Target: phage gp6-like head-tail connector protein from Actinomycetes (possibly a single domain of it)

Target sequence: MVTGQDVADFLGQGDDEQLVALAGQSVTIITAMARSYTRGNGFDDFGANDEIAAVITAATARLVANPEQLRVTIGGVQTDGFQGWTLAELFVLNRYRARIR

Starting minibinder: DELSEEEIDAIMERLRKIGRKIIKKAAKSGSRSSIAKALESFLQIAAEVIKNNGIDYEAVEDRIDELIEKFMEQLRRALDDDDDDN

Here is the predicted structure of the unmutated complex.
């Protein structure tokens, strides 16, 4: 599973314990969104595969790097605060999206 | 406003070459966290190139899928190569 430590390390701020804790709360939300988007594809009992984990890490890092948007997202579920997946992130997530037919 | 299939092919080739350079950098670092960093670097460049050339993502989705699959296969091999380079 992607952790707050993983996100903080990605940002080069792995020694910032407050950031690690904040990222840990945010990463849970982003992981759930990724799991929902892929309908569980690419996830197993140990969490996301390394492709999706990289996306979760980057998306969480983007969220916590913007404290005002992060505060909005933590205070309530808000798509405007998170603003959705970037094109780069969709390149990976769409590989795991099941067709509805 | 539209690119030919040949121009799109050239762009995909360029991305493949960029991907190989990113993999070489990641292999030098030898860090296990390198997968996330290397993949994100590649994805950001690919997304920027697609956006800057006005390419419709749906038109190249299959090519991008193959590009990422091959990139990840090569990246994993490069980072897990203890027996390959005796």
């Amino acid at each position: 599973m992607v952790t707050g430590q993983d996100v903080a390390d990605f940002l080069g701020q792995g020694d910032d314990e407050q950031l690690v804790a904040l990222a840990g709360q945010s990463v849970t939300i982003i992981t759930a969104m990724a799991r929902s988007y892929t309908r569980g594809n690419g996830f197993d009992d140990f969490g996301a595969n390394d492709e999706i984990a990289a996306v979760i890490t980057a998306a969480t890092a983007r969220l916590v790097a913007n404290p005002e948007q992060l505060r909005v997202t933590i205070g309530g579920v808000q798509t405007d605060g998170f603003q959705g997946w970037t094109l780069a992130e969709l390149f990976v997530l769409n590989r795991y999206r099941a067709r509805i037919r | 406003d539209e690119l030919s299939e040949e121009e799109i092919d050239a762009i995909m080739e360029r991305l493949r070459k960029i991907g190989r350079k990113i993999i070489k950098k990641a292999a030098k670092s030898g860090s296990r966290s390198s997968i996330a960093k290397a993949l994100e670097s590649f994805l950001q460049i690919a997304a920027e190139v697609i956006k800057n050339n006005g390419i419709d993502y749906e038109a190249v989705e299959d090519r991008i899928d193959e590009l990422i699959e091959k990139f990840m296969e090569q990246l994993r091999r490069a980072l897990d190569d203890d027996d390959d380079d005796n």

Every structure and binding outcome described here was computed, not measured.

## Mutant 1: I50L+M72K

In the starting binder, the first parent, I50 rested against target F91 and M72 against target E51. The mutant scored far below the parent and could not be placed reliably. Lysine might have complemented E51, but any such benefit did not rescue the pair.

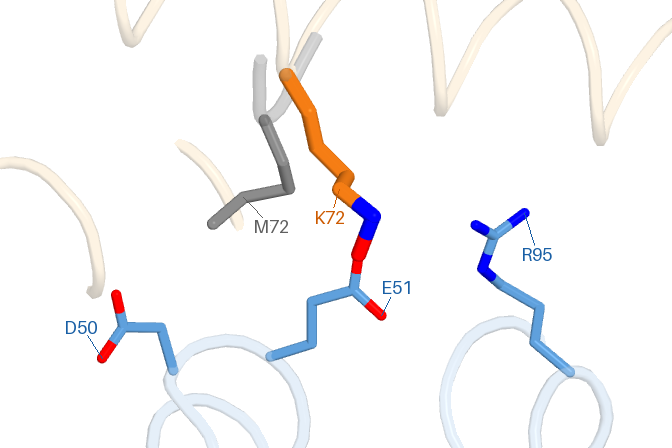
M72K near target D50, E51 and R95, with the old side chain gray, the new one orange and target residues blue. Throughout, dashed lines are the polar contacts of just the one model drawn; the text counts only contacts that most of the models share.

## Mutant 2: I35A+A46G+A47G+E69P

Binder I35 touched target D50, and A47 sat against target L87, A88 and F91. A46 and E69 only grazed target F91 and R95, respectively. Predicted binding was greatly reduced, leaving no dependable model. Adjacent glycines in helix 2 and a proline in helix 3 may have destabilized both helices.

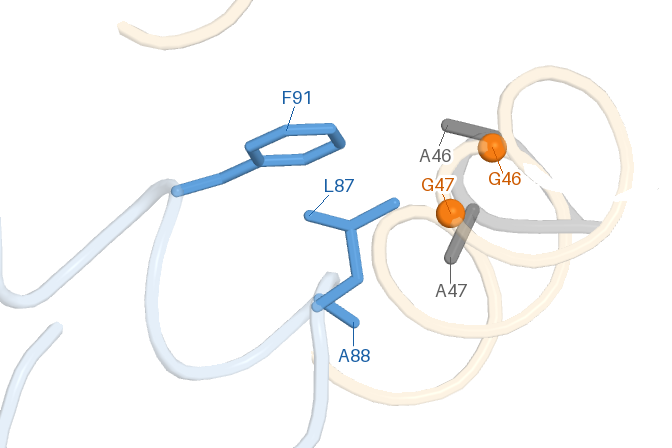
A46G and A47G beside target L87, A88 and F91.

## Mutant 3: I68E+R76Y

On binder helix 3, I68 lay against target F91 and R95, while R76 formed salt bridges with target D50 and E51. The calculation strongly disfavored the mutant and left its placement uncertain. Putting a charge beside an aromatic ring and removing the acids' positive partner could both have been costly.

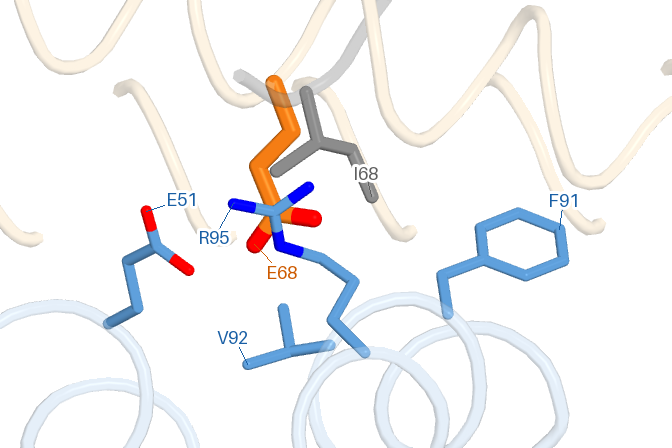
I68E overlaid on the parent's pose, with target E51, F91, V92 and R95.

## Mutant 4: S33M

S33, in the binder loop before helix 2, had no consistent contact with the target. The mutant scored far above the parent and replaced it. M33 had no consistent contact either. Binder A36 gained target F10, while binder I35 and L39 lost target D50 and E51, respectively. These shifts do not readily explain so large a gain.

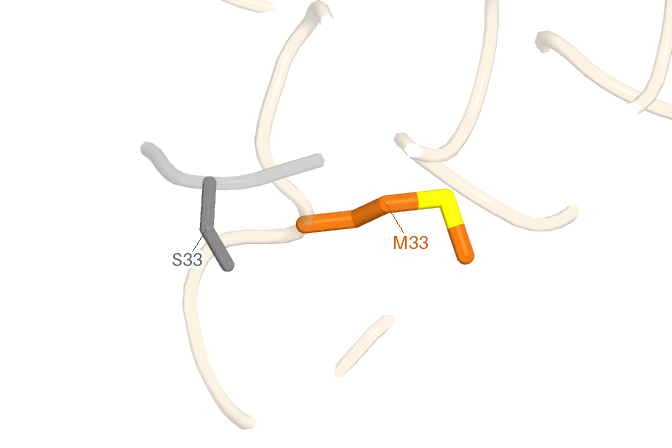
S33M with the old binder overlaid on the new pose and no target residue close enough to draw.

## Mutant 5: A36W

Near the start of binder helix 2, A36 nestled against target F10, A54 and T57. With tryptophan, predicted binding was sharply reduced and no credible complex emerged. The site probably had too little room for an indole ring.

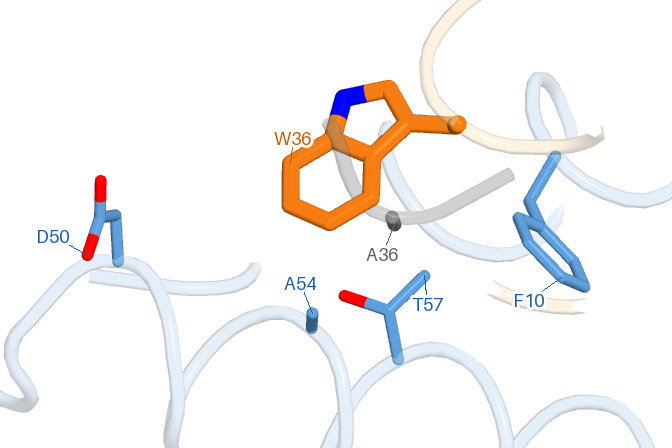
A36W overlaid on the parent's pose, with target F10, D50, A54 and T57.

## Mutant 6: L43W+D65E

Binder L43 met the hydrophobic target residues A88, F91 and V92. D65 lay against target R95, making a salt bridge and a backbone hydrogen bond. The pair was heavily disfavored by the calculation, with no reliable docking. Tryptophan may have crowded the patch, or the longer glutamate may have upset the pairing with R95.

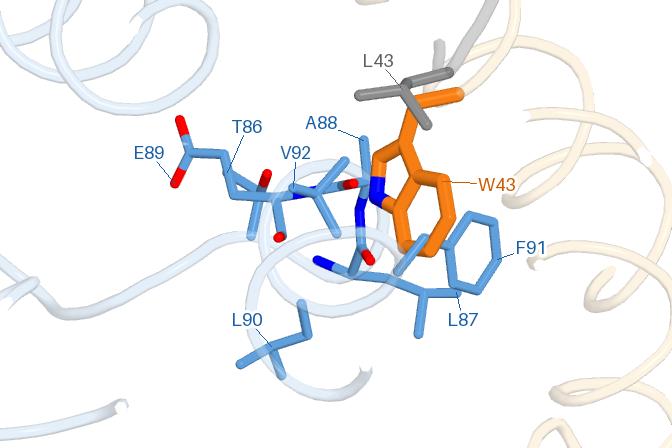
L43W overlaid on the parent's pose, with target residues T86 through V92.

## Mutant 7: E40Y+E61M

Binder E40 lay against target F10 and A58, and E61 formed a salt bridge with target R99. Predicted binding was essentially unchanged, so the parent was kept.

Y40 retained both neighbors and added a hydrogen bond to target E89. Binder M33 reached target D6 and F10, and L39 regained target E51. However, M61 had no lasting contact, and binder D65 lost its salt bridge to target R95. The gains and losses may have canceled.

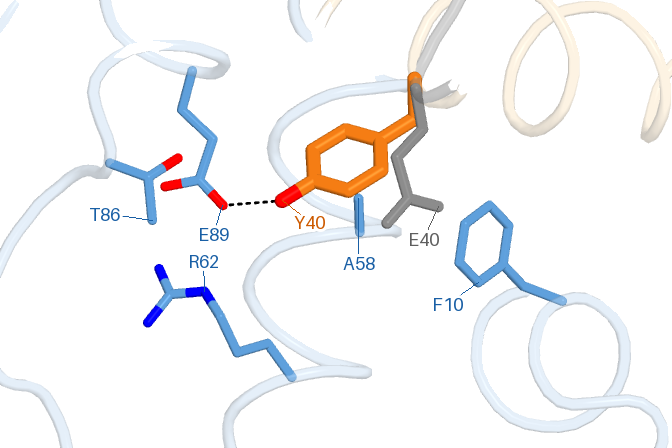
E40Y with target F10, A58, R62, T86 and E89.

## Mutant 8: E40L+L43M

On binder helix 2, E40 touched target F10 and A58, and L43 touched target A88, F91 and V92. The mutant scored far below the parent, and its position was unresolved. Both replacements were hydrophobic, which suggests that shape mattered as well as nonpolar character.

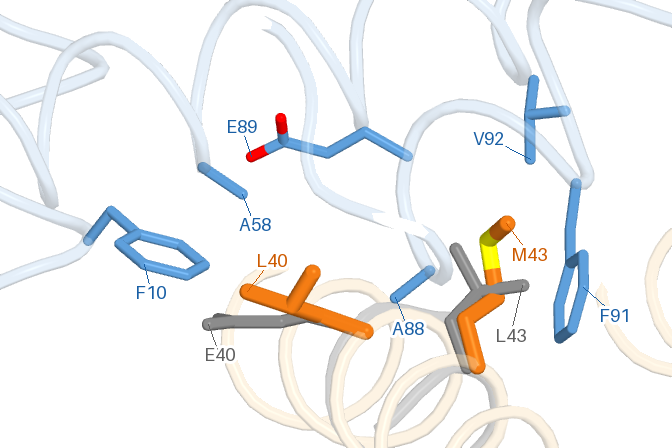
L43M and E40L overlaid on the parent's pose, with target F10, A58, A88, E89, F91 and V92.

## Mutant 9: I50E+Y57F+E61R+M72S

Binder I50 brushed target F91, while Y57 leaned on target L87 and F91 and hydrogen-bonded to target N94. E61 paired with target R99, and M72 touched target E51. Predicted binding was much reduced, with no trustworthy arrangement. Possible causes included a new charge near F91 and repulsion between binder R61 and target R99.

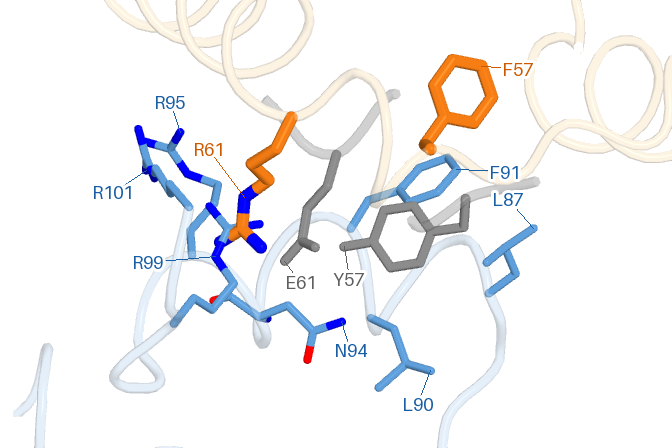
Y57F and E61R overlaid on the parent's pose, with target L87, F91, N94, R95 and R99 among the residues drawn.

## Mutant 10: D1S+E40Y

D1, at the binder's N-terminus, made no regular target contact, while E40 sat against target F10 and A58. The calculation favored this mutant, which became the parent.

S1 made no regular contact either, Y40 kept the same neighbors, and binder D65 lost its packing against target R95. An aromatic ring plausibly suited this nonpolar site better than a carboxylate, though neither mutation was tested alone. The contrast with mutant 7 hints that E61 was worth keeping.

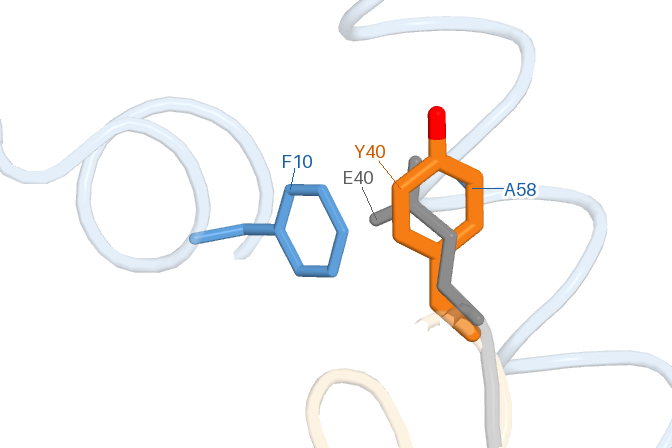
E40Y against target F10 and A58.

## Mutant 11: A47P

Binder A47, well inside helix 2, faced target L87, A88 and F91. Proline scored far below alanine and yielded no convincing complex. Lacking a backbone NH, it probably distorted the helix where it pressed closely against the target.

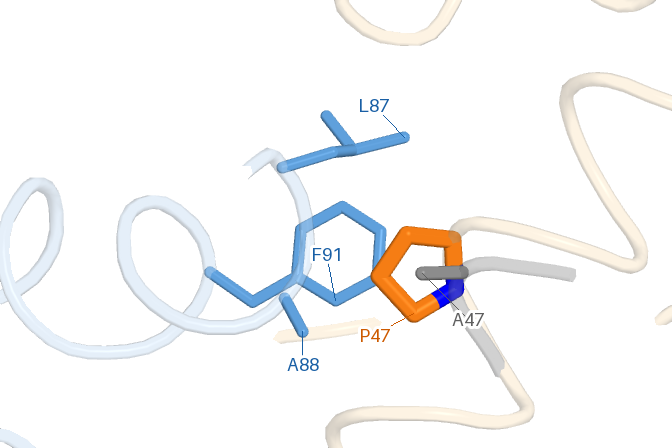
A47P overlaid on the parent's pose, with target L87, A88 and F91.

## Mutant 12: K37H+Q44I+A47D+M72L

Binder K37 touched target F10, Q44 skimmed target A88, A47 met target L87, A88 and F91, and M72 met target E51. The combination was strongly disfavored, and the prediction settled on no clear binding mode. Burying aspartate in a hydrophobic patch was a likely cost, although the other mutations may have contributed.

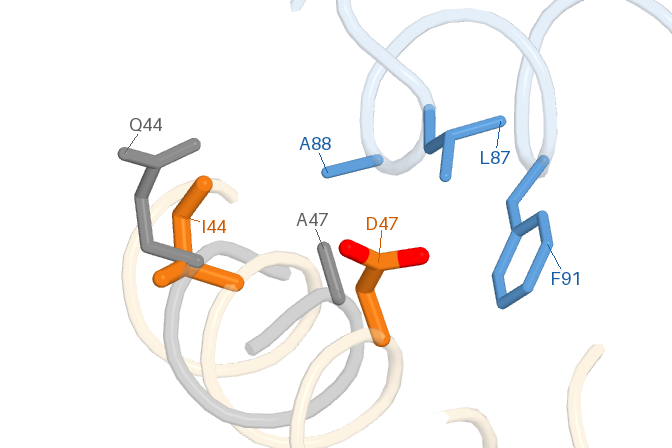
A47D and Q44I near target L87, A88 and F91.

## Mutant 13: K51R+I68M

Binder K51 rested on target L87, and I68 on target R95. Predicted binding was greatly reduced, and the binder could not be positioned with confidence. The original contacts offer little explanation for such a large effect from conservative substitutions.

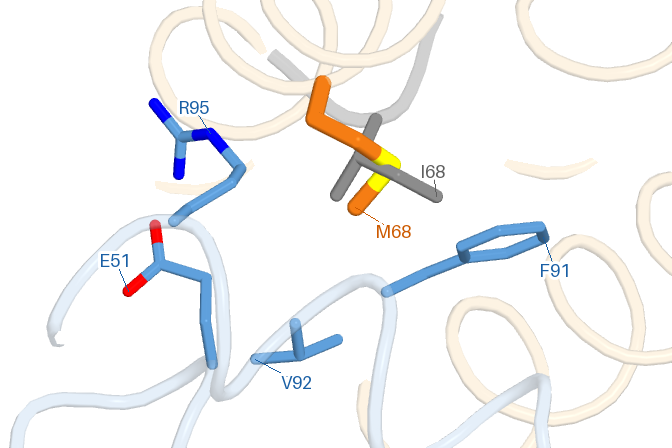
I68M among target E51, F91, V92 and R95.

## Mutant 14: I35A+A36G+Y40R+L43I

Along binder helix 2, I35 touched target D50, A36 target F10 and A54, Y40 target F10 and A58, and L43 target A88, F91 and V92. The mutant scored far below the parent, without a dependable structure for the complex. Trimming side chains, replacing the ring with a charge and altering the branching at 43 may together have spoiled the fit.

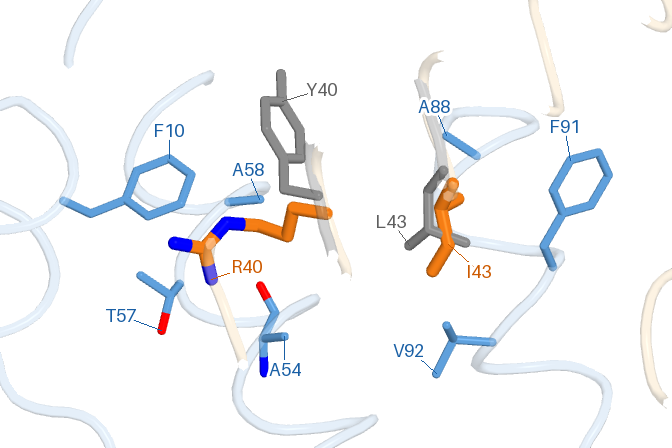
Y40R and L43I overlaid on the parent's pose, with target F10, A54, T57, A58, A88, F91 and V92.

## Mutant 15: I35S+L39Q+E69L+R76K

Binder I35 contacted target D50, and L39 target E51 and A54. E69 lay at the edge of target R95, and R76 bridged target D50 and E51. The calculation heavily disfavored the set and found no reliable placement. Polar residues at 35 and 39 may have weakened packing, and lysine may not have reproduced arginine's bridging geometry.

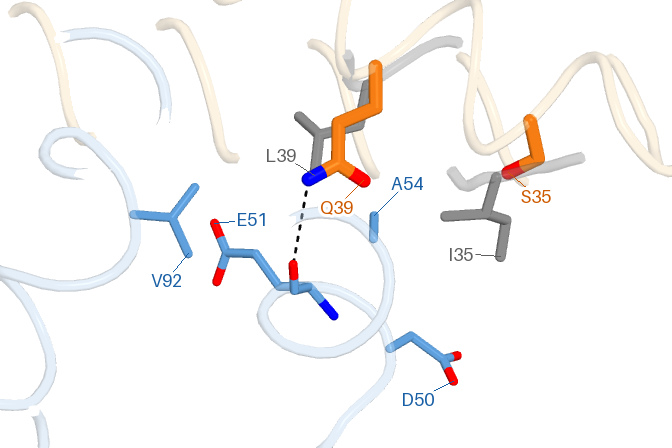
L39Q and I35S near target D50, E51, A54 and V92.

## Mutant 16: R32K+I35K+A36P+Y57L

Binder loop residue R32 had no persistent target contact. I35 touched target D50, A36 touched target F10 and A54, and Y57 lay on target L87 and F91 with a hydrogen bond to target N94. Predicted binding was improved, and the mutant became the parent.

K32 and K35 formed salt bridges with target D6 and D50, respectively. P36 and L57 preserved the old packing, though the N94 bond disappeared. Binder M33 gained target D9, and D65 again packed against target R95. The new charge pairs may have helped, but no mutation was isolated. Proline was probably tolerated because it is compact and sat in the helix's first turn, where no backbone NH is needed.

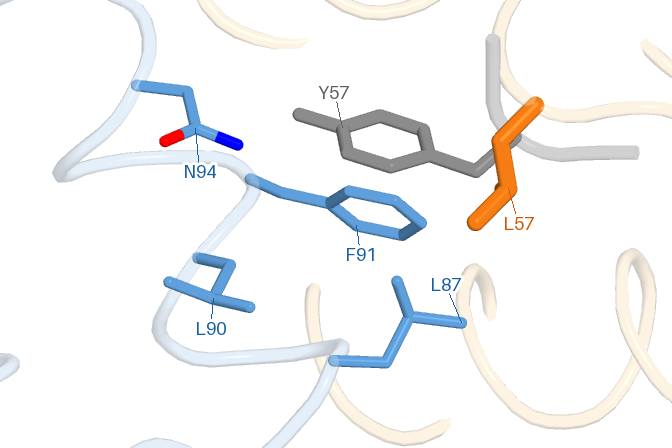
Y57L with target L87, L90, F91 and N94.

## Mutant 17: K37Q+Y40R+A47F+I64V

Binder K37 touched target F10. In this parent, Y40 contacted target F10, A58 and E89, hydrogen-bonding to the last. A47 faced target L87, A88 and F91, and I64 also met F91. The mutant scored far below the parent and gave no credible docking. Phenylalanine was probably too large at 47, and the other mutations may have thinned the packing around the target's aromatic rings.

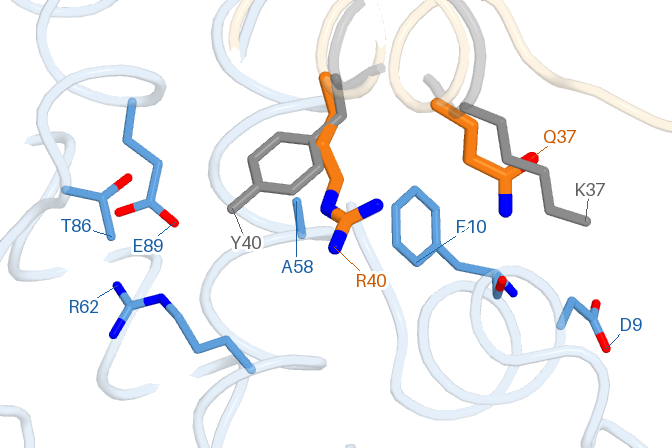
Y40R and K37Q overlaid on the parent's pose, with target D9, F10, A58, R62, T86 and E89.

## Final design

Mutant 16 was the best overall, carrying D1S+R32K+S33M+I35K+A36P+E40Y+Y57L. It scored far above the starting binder, and its interface was predicted with confidence.

Final sequence: SELSEEEIDAIMERLRKIGRKIIKKAAKSGSKMSKPKALYSFLQIAAEVIKNNGIDLEAVEDRIDELIEKFMEQLRRALDDDDDDN

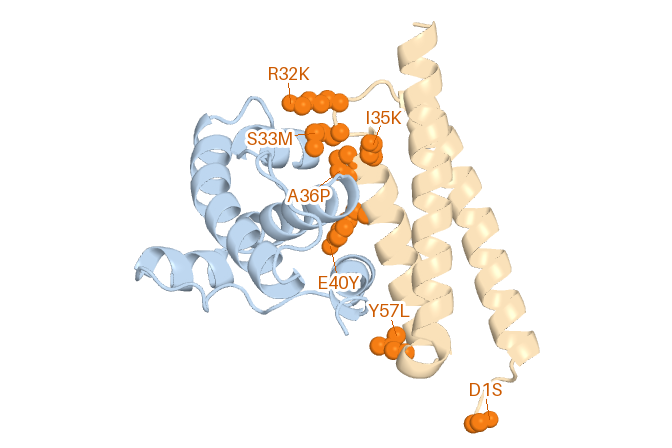
The final complex, with the target pale blue, the binder pale orange and side chains that differ from the start as orange spheres.

## What the target wants

The predictions favored close packing on two target patches. Around target L87, A88, F91 and V92, they favored leucine at binder 43, alanine at 46 and 47, isoleucine at 50, 64 and 68, and lysine at 51. Leucine sufficed at 57, without a hydrogen bond to target N94. Around target F10, A54 and A58, they favored compact alanine or proline at binder 36, lysine at 37 and tyrosine at 40. Methionine at 33 gave the only gain traceable to one mutation, although it touched target D6, D9 and F10 only in later models.

Complementary charges bordered these patches in the favored design: binder K32 with target D6, K35 with target D50, R76 with target D50 and E51, and D65 with target R95. Binder L39 and M72 packed against target E51.

The clearest things to avoid, according to the predictions, were tryptophan at binder 36 and proline at 47. Every replacement at 43, 47, 50, 68, 72 or 76 came in a strongly disfavored mutant, as did arginine at 40. Most were combined with other mutations, so their individual costs remain uncertain.